A tyrosine on a β-strand, with several isoleucines nearby, marked the binding site on the Clostridium sporulation protein YqfC. The binder was an 88-residue minibinder. All structures and outcomes here came from computational prediction, and real binding may differ.

Target: MVKKSSVKEKVTEKLSLPKDIVLNMPNIKILGDKEVLIENHGGIIEYTADVVKLKSSLGEILIKGEGFQIKDISEDDIYILGKIDSLGFIK

Starting binder: MIRKEIELDGREFIVFLSDEIAEKYYDEALKLYEELVEENPDVEKDENEKPTFLIHLSSDGEYYYITAIIRDKDGEVYQKTIKRKVEQ

Backbone model:
């Protein structure tokens, strides 16, 4: 019983819900106003030169700007170059 | 996203799809790639990297967005995006 809390935060109960919740959090890294890396997103809803919209566990992530290009992409991650005018969550 | 590695016209591509229906747009993506290459004639040396397609359904469900992406040996990104109205 005592091990549940510390184990859930480490690795012991990989199937437990708290670990799945932590792993579902989007991780957003922004470099200046020119680059954004979004890890652990829930899918791409919109991608144009001016707008990127992603699903996430925290709601939709909306990025507005100009000249967006995909530097890198995987199943759950996207790395975008371009001028970033705004970034926010829509719930 | 669904990630697949596919072959079209003897050339390999990495594709990211919003759903399985997006596969209907592979021929359109190939044409977009060909346009991208023609517009950037100095780029095509990519034994090191496979070109990429992103094909995803718009939030209102009315369009698929199709993006072709290539990189040169220096890591420079070239891309082109079109949209197509959903129909049967």
């Amino acid at each position: 019983m005592v091990k549940k809390s510390s184990v859930k935060e480490k690795v012991t109960e990989k199937l437990s819900l708290p670990k799945d919740i932590v792993l579902n959090m989007p991780n957003i890294k922004i470099l200046g106003d020119k680059e954004v890396l979004i890890e652990n997103h829930g899918g791409i809803i919109e991608y144009t030169a001016d707008v990127v919209k992603l699903k996430s566990s925290l709601g939709e992530i909306l990025i507005k700007g100009e000249g967006f290009q995909i530097k890198d992409i995987s199943e759950d991650d996207i790395y975008i170059l371009g001028k970033i005018d705004s970034l926010g969550f829509i719930k | 996203m669904i990630r697949k590695e596919i072959e079209l016209d003897g050339r390999e591509f990495i594709v990211f799809l919003s759903d399985e229906i997006a596969e209907k747009y592979y021929d359109e993506a190939l044409k977009l790639y060909e346009e991208l290459v023609e517009e950037n004639p100095d780029v095509e040396k990519d034994e090191n990297e496979k070109p990429t397609f992103l094909i995803h359904l718009s939030s209102d469900g009315e369009y698929y967005y199709i993006t072709a992406i290539i990189r040169d040996k220096d890591g420079e990104v070239y891309q082109k995006t079109i949209k197509r109205k959903v129909e049967q």

Each candidate was made from the best design so far, the incumbent, and compared with it. Replacements were always in the binder.

The first candidate combined T52R, S59D and Q79N. T52 had grazed target I73, and S59 had rested on target I45. Q79 had packed against target Y47 and Q69, hydrogen bonding to Y47 and the backbone of F68 and I70. The candidate underperformed in silico and could not be placed reliably. Asparagine may have been too short for glutamine's bonds, though no replacement was isolated.

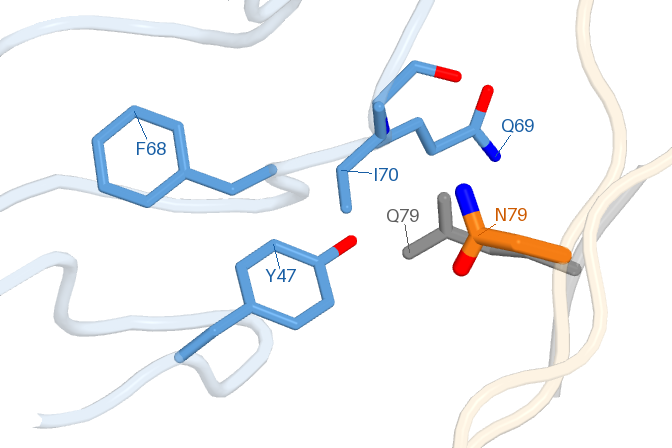
Q79N beside target Y47, F68, Q69 and I70, with the old side chain gray, the new one orange and the target's residues blue. The close-ups each come from a single predicted structure, whose polar contacts are dashed; some don't hold up in repeat predictions, and the text doesn't count them.

H56Y, Y65V and Q79Y came next. Besides Q79, they altered H56, which lay against target I44, E46 and Y47, and Y65, which brushed target E46, Y47 and T48. Binding was predicted to be worse, with no dependable pose. Two new tyrosines may have crowded target Y47.

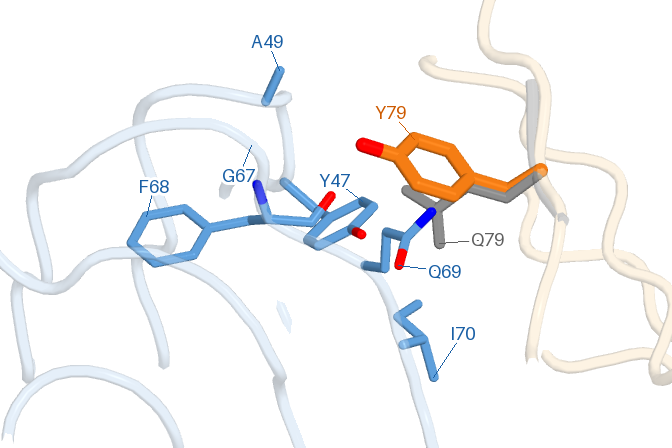
Q79Y, overlaid on the earlier pose, near target Y47, F68, Q69 and I70.

K4R and L8K changed residues without steady target contact, while H56L replaced the same histidine. This candidate outperformed in silico and became the incumbent. L56 packed on target I44, Y47 and I73, a greasy patch that plausibly suited leucine better, though the credit could not be separated. Binder S58, Y65 and T67 gained packing on target I44, E46 and Y47 respectively, while binder L54 and S59 lost theirs on target I44 and I45.

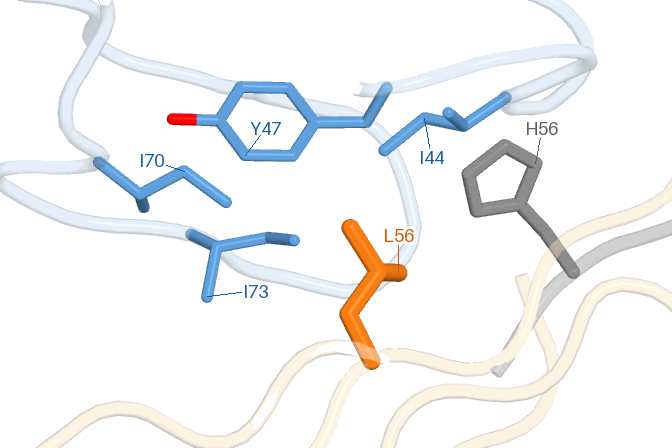
H56L among target I44, Y47, I70 and I73, with the old binder overlaid on the new pose.

In the candidate with S18R, R71S and V77M, S18 had skimmed target I44, R71 had bonded to the backbone of target K71, and V77 had packed on target Q69 and bonded to it through its backbone. The set was expected to reduce affinity. M77 shifted to target I70 and K71, S71 held no steady contact, and R18 sat near target K55. Lost hydrogen bonds, including one from binder S59 to target I45, and charge repulsion were likely costs.

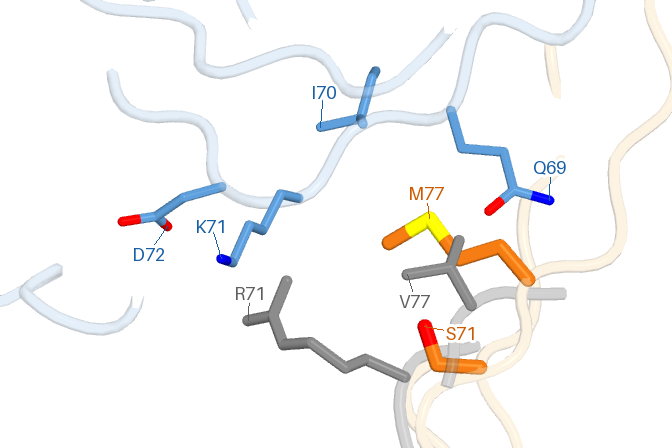
V77M and R71S beside target Q69, I70, K71 and D72.

M1H, Y65H and T81Y were tried together. M1 had packed on target G43, I44 and E75, with a backbone bond to E75. Y65 had covered target E46 and T48, and T81 had just reached target Y47. The candidate was predicted to bind far worse, and its placement was uncertain. Either histidine might have given up useful packing.

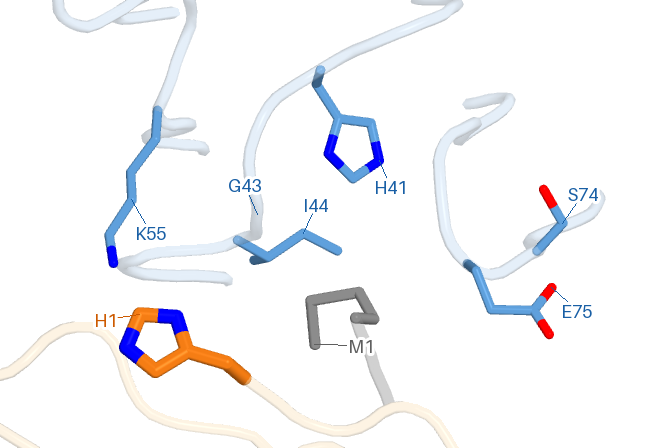
M1H, overlaid on the earlier pose, near target G43, I44 and E75.

R3N, S59Q and Q79L affected R3's packing on target E75, S59's backbone bond to target I45, and Q79's bonds around target Y47. This set underperformed badly in silico, leaving no trustworthy pose. Leucine cannot form glutamine's side-chain hydrogen bonds, one possible cause.

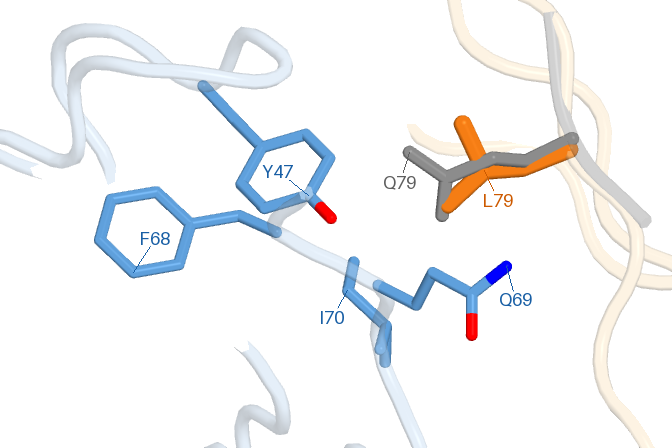
Q79L, overlaid on the earlier pose, near target Y47, F68, Q69 and I70.

Another candidate carried E49R, R71H and V77P. E49 had lacked steady contact, while R71 and V77 had engaged target K71 and Q69. Expected to enhance affinity, it took over as incumbent. In a shifted pose, R49 bonded to the backbone of target K71, and H71 to that of I70 and K71. P77 kept the Q69 bond and packed on target Q69, I70, K71 and L81. These gains apparently outweighed losses that included M1's backbone bond and L56's packing on target Y47.

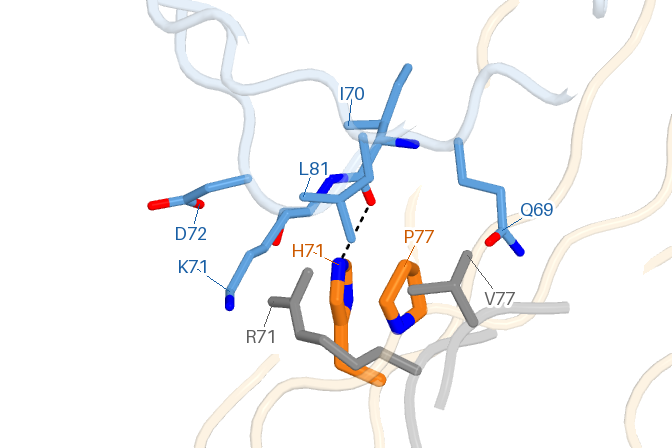
V77P and R71H beside target Q69, I70, K71, D72 and L81.

S59E alone replaced a serine that by then only brushed target I45, E46 and K53. It was predicted to bind better and was kept. E59 packed on target I45 and K53 and formed a salt bridge with K53, while binder L56 gained target E46. The longer reach probably compensated for the like charges of target E46 and E60 nearby.

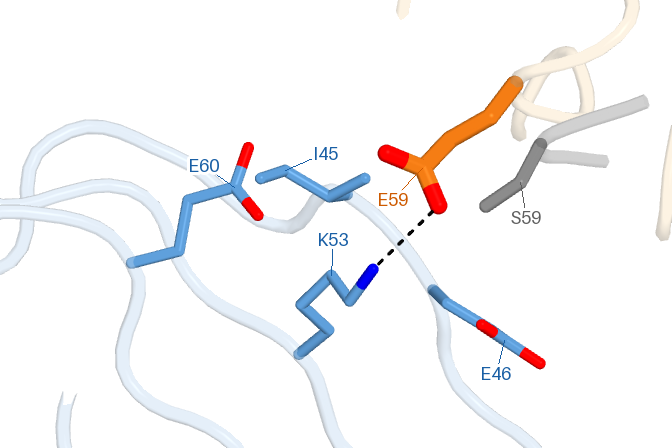
S59E among target I45, E46, K53 and E60.

Of the residues changed by E38K, K50A and L57I, only L57 had touched the target, faintly, at I45. The candidate outperformed in silico and was carried forward. No new side chain made steady contact, so the effect was presumably indirect. Binder M1 regained its bond to target E75, and binder L54 and L56 packed on target I73 and Y47 respectively. E59 lost both its salt bridge and its proximity to target E46.

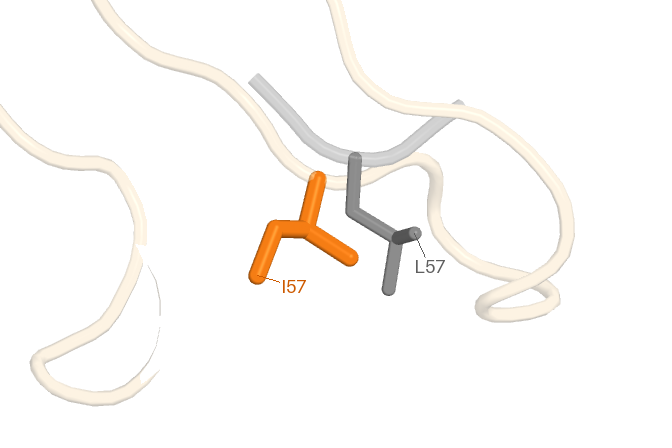
L57I, with no target residue close enough to draw.

D19E and L32V, at positions without steady contact, were combined with T81S at the fringe of target Y47. Predicted binding stayed about the same, as did the contacts at these positions, and the incumbent remained.

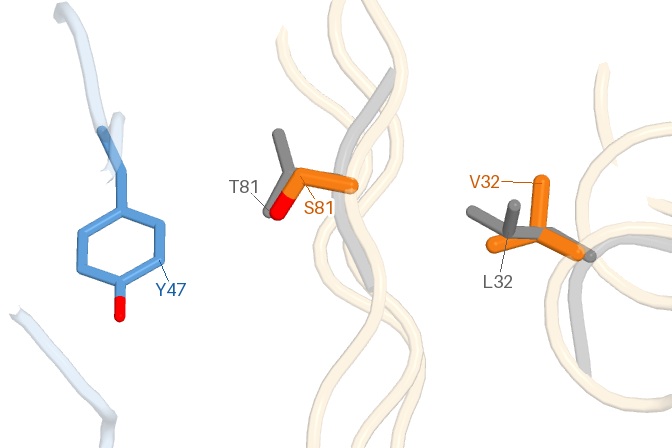
T81S and L32V, with target Y47.

L56E, E59P and P77I altered the residues packed on target I44, E46 and Y47, on I45, and on Q69, I70, K71 and L81, respectively. A large reduction in affinity was expected, and no reliable pose emerged. A carboxylate against a hydrophobic patch and beside target E46 was a plausible cause, although either proline exchange could have disturbed the backbone.

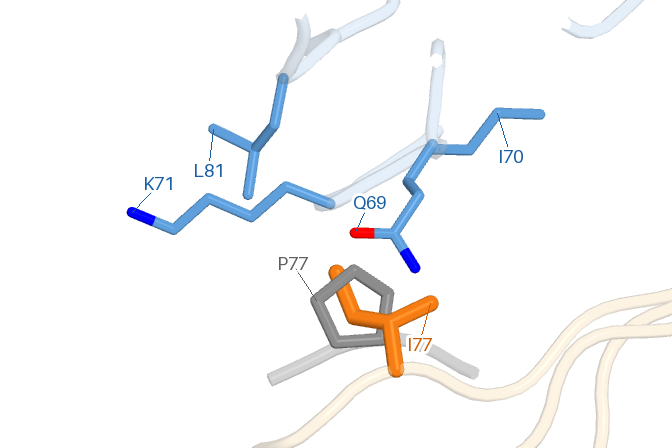
P77I beside target Q69, I70, K71 and L81.

R11K changed a strand residue with no lasting target contact. It performed about equally in silico and was not kept. Lysine preserved the charge and likewise stayed off the target.

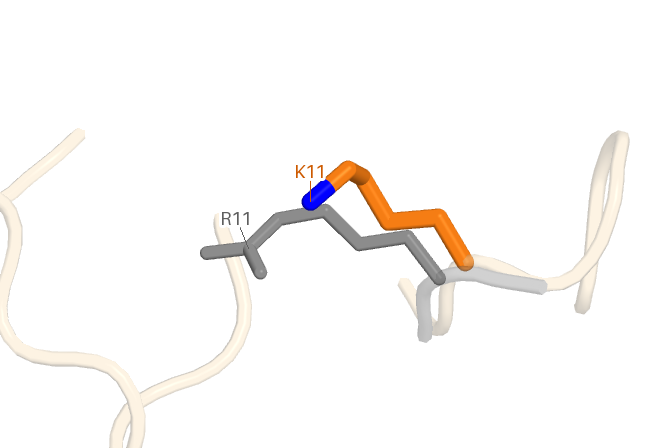
R11K, with no target residue in drawing range.

T81S was then tried alone, where threonine lightly touched target Y47. Affinity was expected to be essentially unchanged, and the incumbent stood. Serine kept the faint contact, suggesting that the methyl group mattered little.

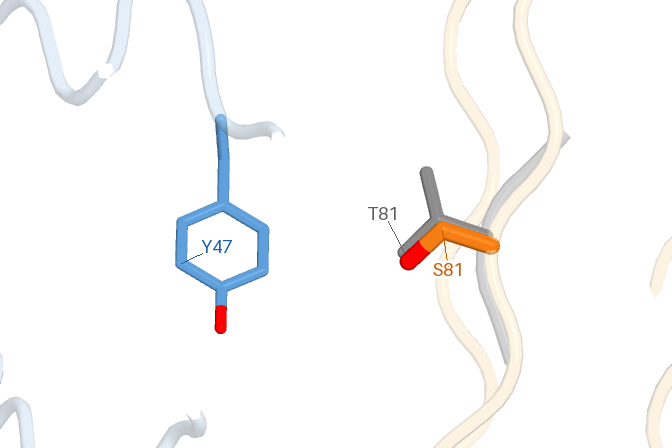
T81S beside target Y47.

T52F enlarged a residue that had only grazed target I73. The candidate was predicted to bind worse. F52 packed on target I70 and I73, but binder L54 lost I73 and binder I69 lost I70. The ring seemed to displace existing packing.

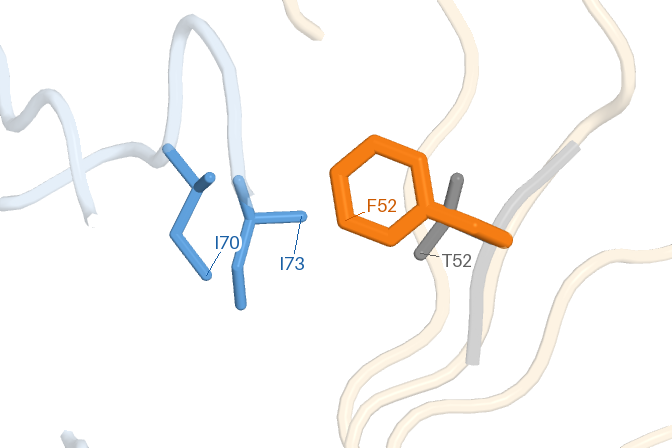
T52F beside target I70 and I73.

M1H alone replaced the methionine lying on target G43, I44 and E75. It underperformed by a wide margin in silico. H1 retained G43 and E75 but lost I44 and the backbone bond, and binder L54 lost target I73. Methionine's flexible, nonpolar chain probably reached I44 as a ring could not. This replacement might also have accounted for the earlier result with Y65H and T81Y.

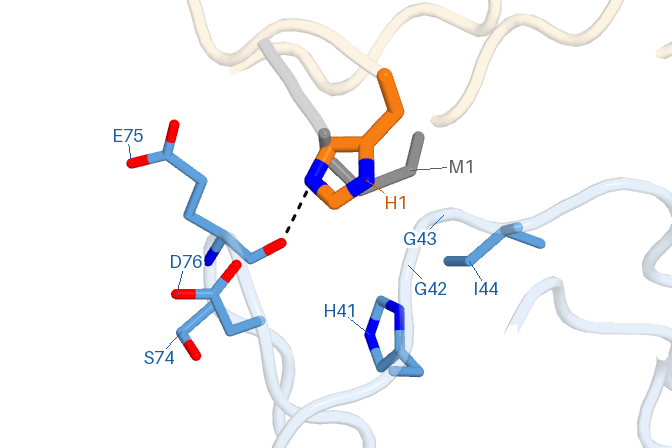
M1H near target G43, I44, S74 and E75.

M1W, S18F and Q79H put rings in place of that methionine, the serine skimming target I44, and the glutamine bonded to target Y47. Far worse binding was predicted, without a credible pose. The result fitted a preference for M1 and Q79 but isolated neither.

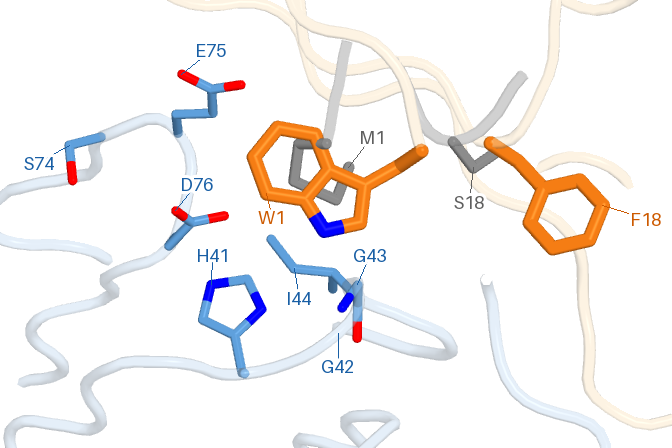
M1W and S18F near target H41, G43, I44 and E75.

R49K, T67Y and T81S formed another candidate. R49 had bonded to the backbone of target K71 and by then formed a salt bridge with D72. T67 had packed on target Y47, which T81 grazed. The set was expected to reduce affinity sharply. K49 kept only the salt bridge, and S81 lost contact. Y67 packed on target Y47 and bonded to its backbone, but binder L56 lost Y47 and binder Y65 lost target E46 and T48. Since T81S alone had been neutral, the lost arginine bond or crowding by tyrosine seemed likelier causes.

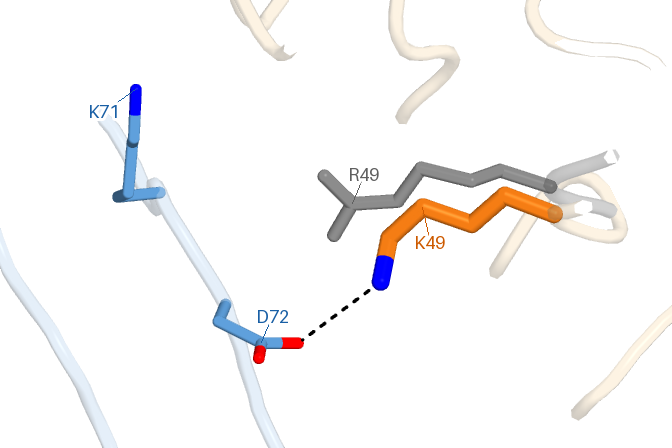
R49K beside target K71 and D72.

The best design overall carried K4R, L8K, E38K, E49R, K50A, H56L, L57I, S59E, R71H and V77P. It was predicted to bind far better than the start, with a confidently modelled interface.

Final binder: MIRREIEKDGREFIVFLSDEIAEKYYDEALKLYEELVKENPDVEKDENRAPTFLILISEDGEYYYITAIIHDKDGEPYQKTIKRKVEQ

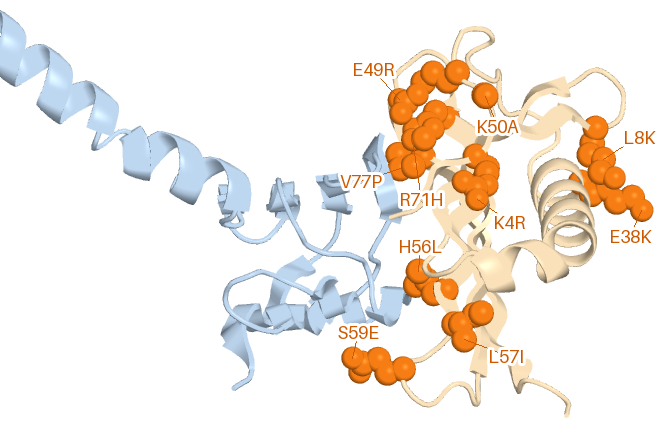
The final complex, with the target pale blue, the binder pale orange and side chains that differ from the start as orange spheres.

The predictions favored nonpolar cover for target I44, Y47, I70 and I73, supplied by binder M1, F16, L54, L56 and I69, with Y65 and T67 alongside target E46 to T48. They also favored hydrogen bonds along the target backbone from F68 to K71, made by binder R49, H71, G75, P77 and Q79, with R49 also pairing with target D72. Single replacements supported methionine over histidine at binder position 1, glutamate over serine at 59, and threonine over phenylalanine at 52. Support for L56, R49, H71, P77 and Q79 came only from combined changes. The patterns to avoid were rings that displaced existing packing and, less certainly, charge at 56 or loss of the glutamine at 79.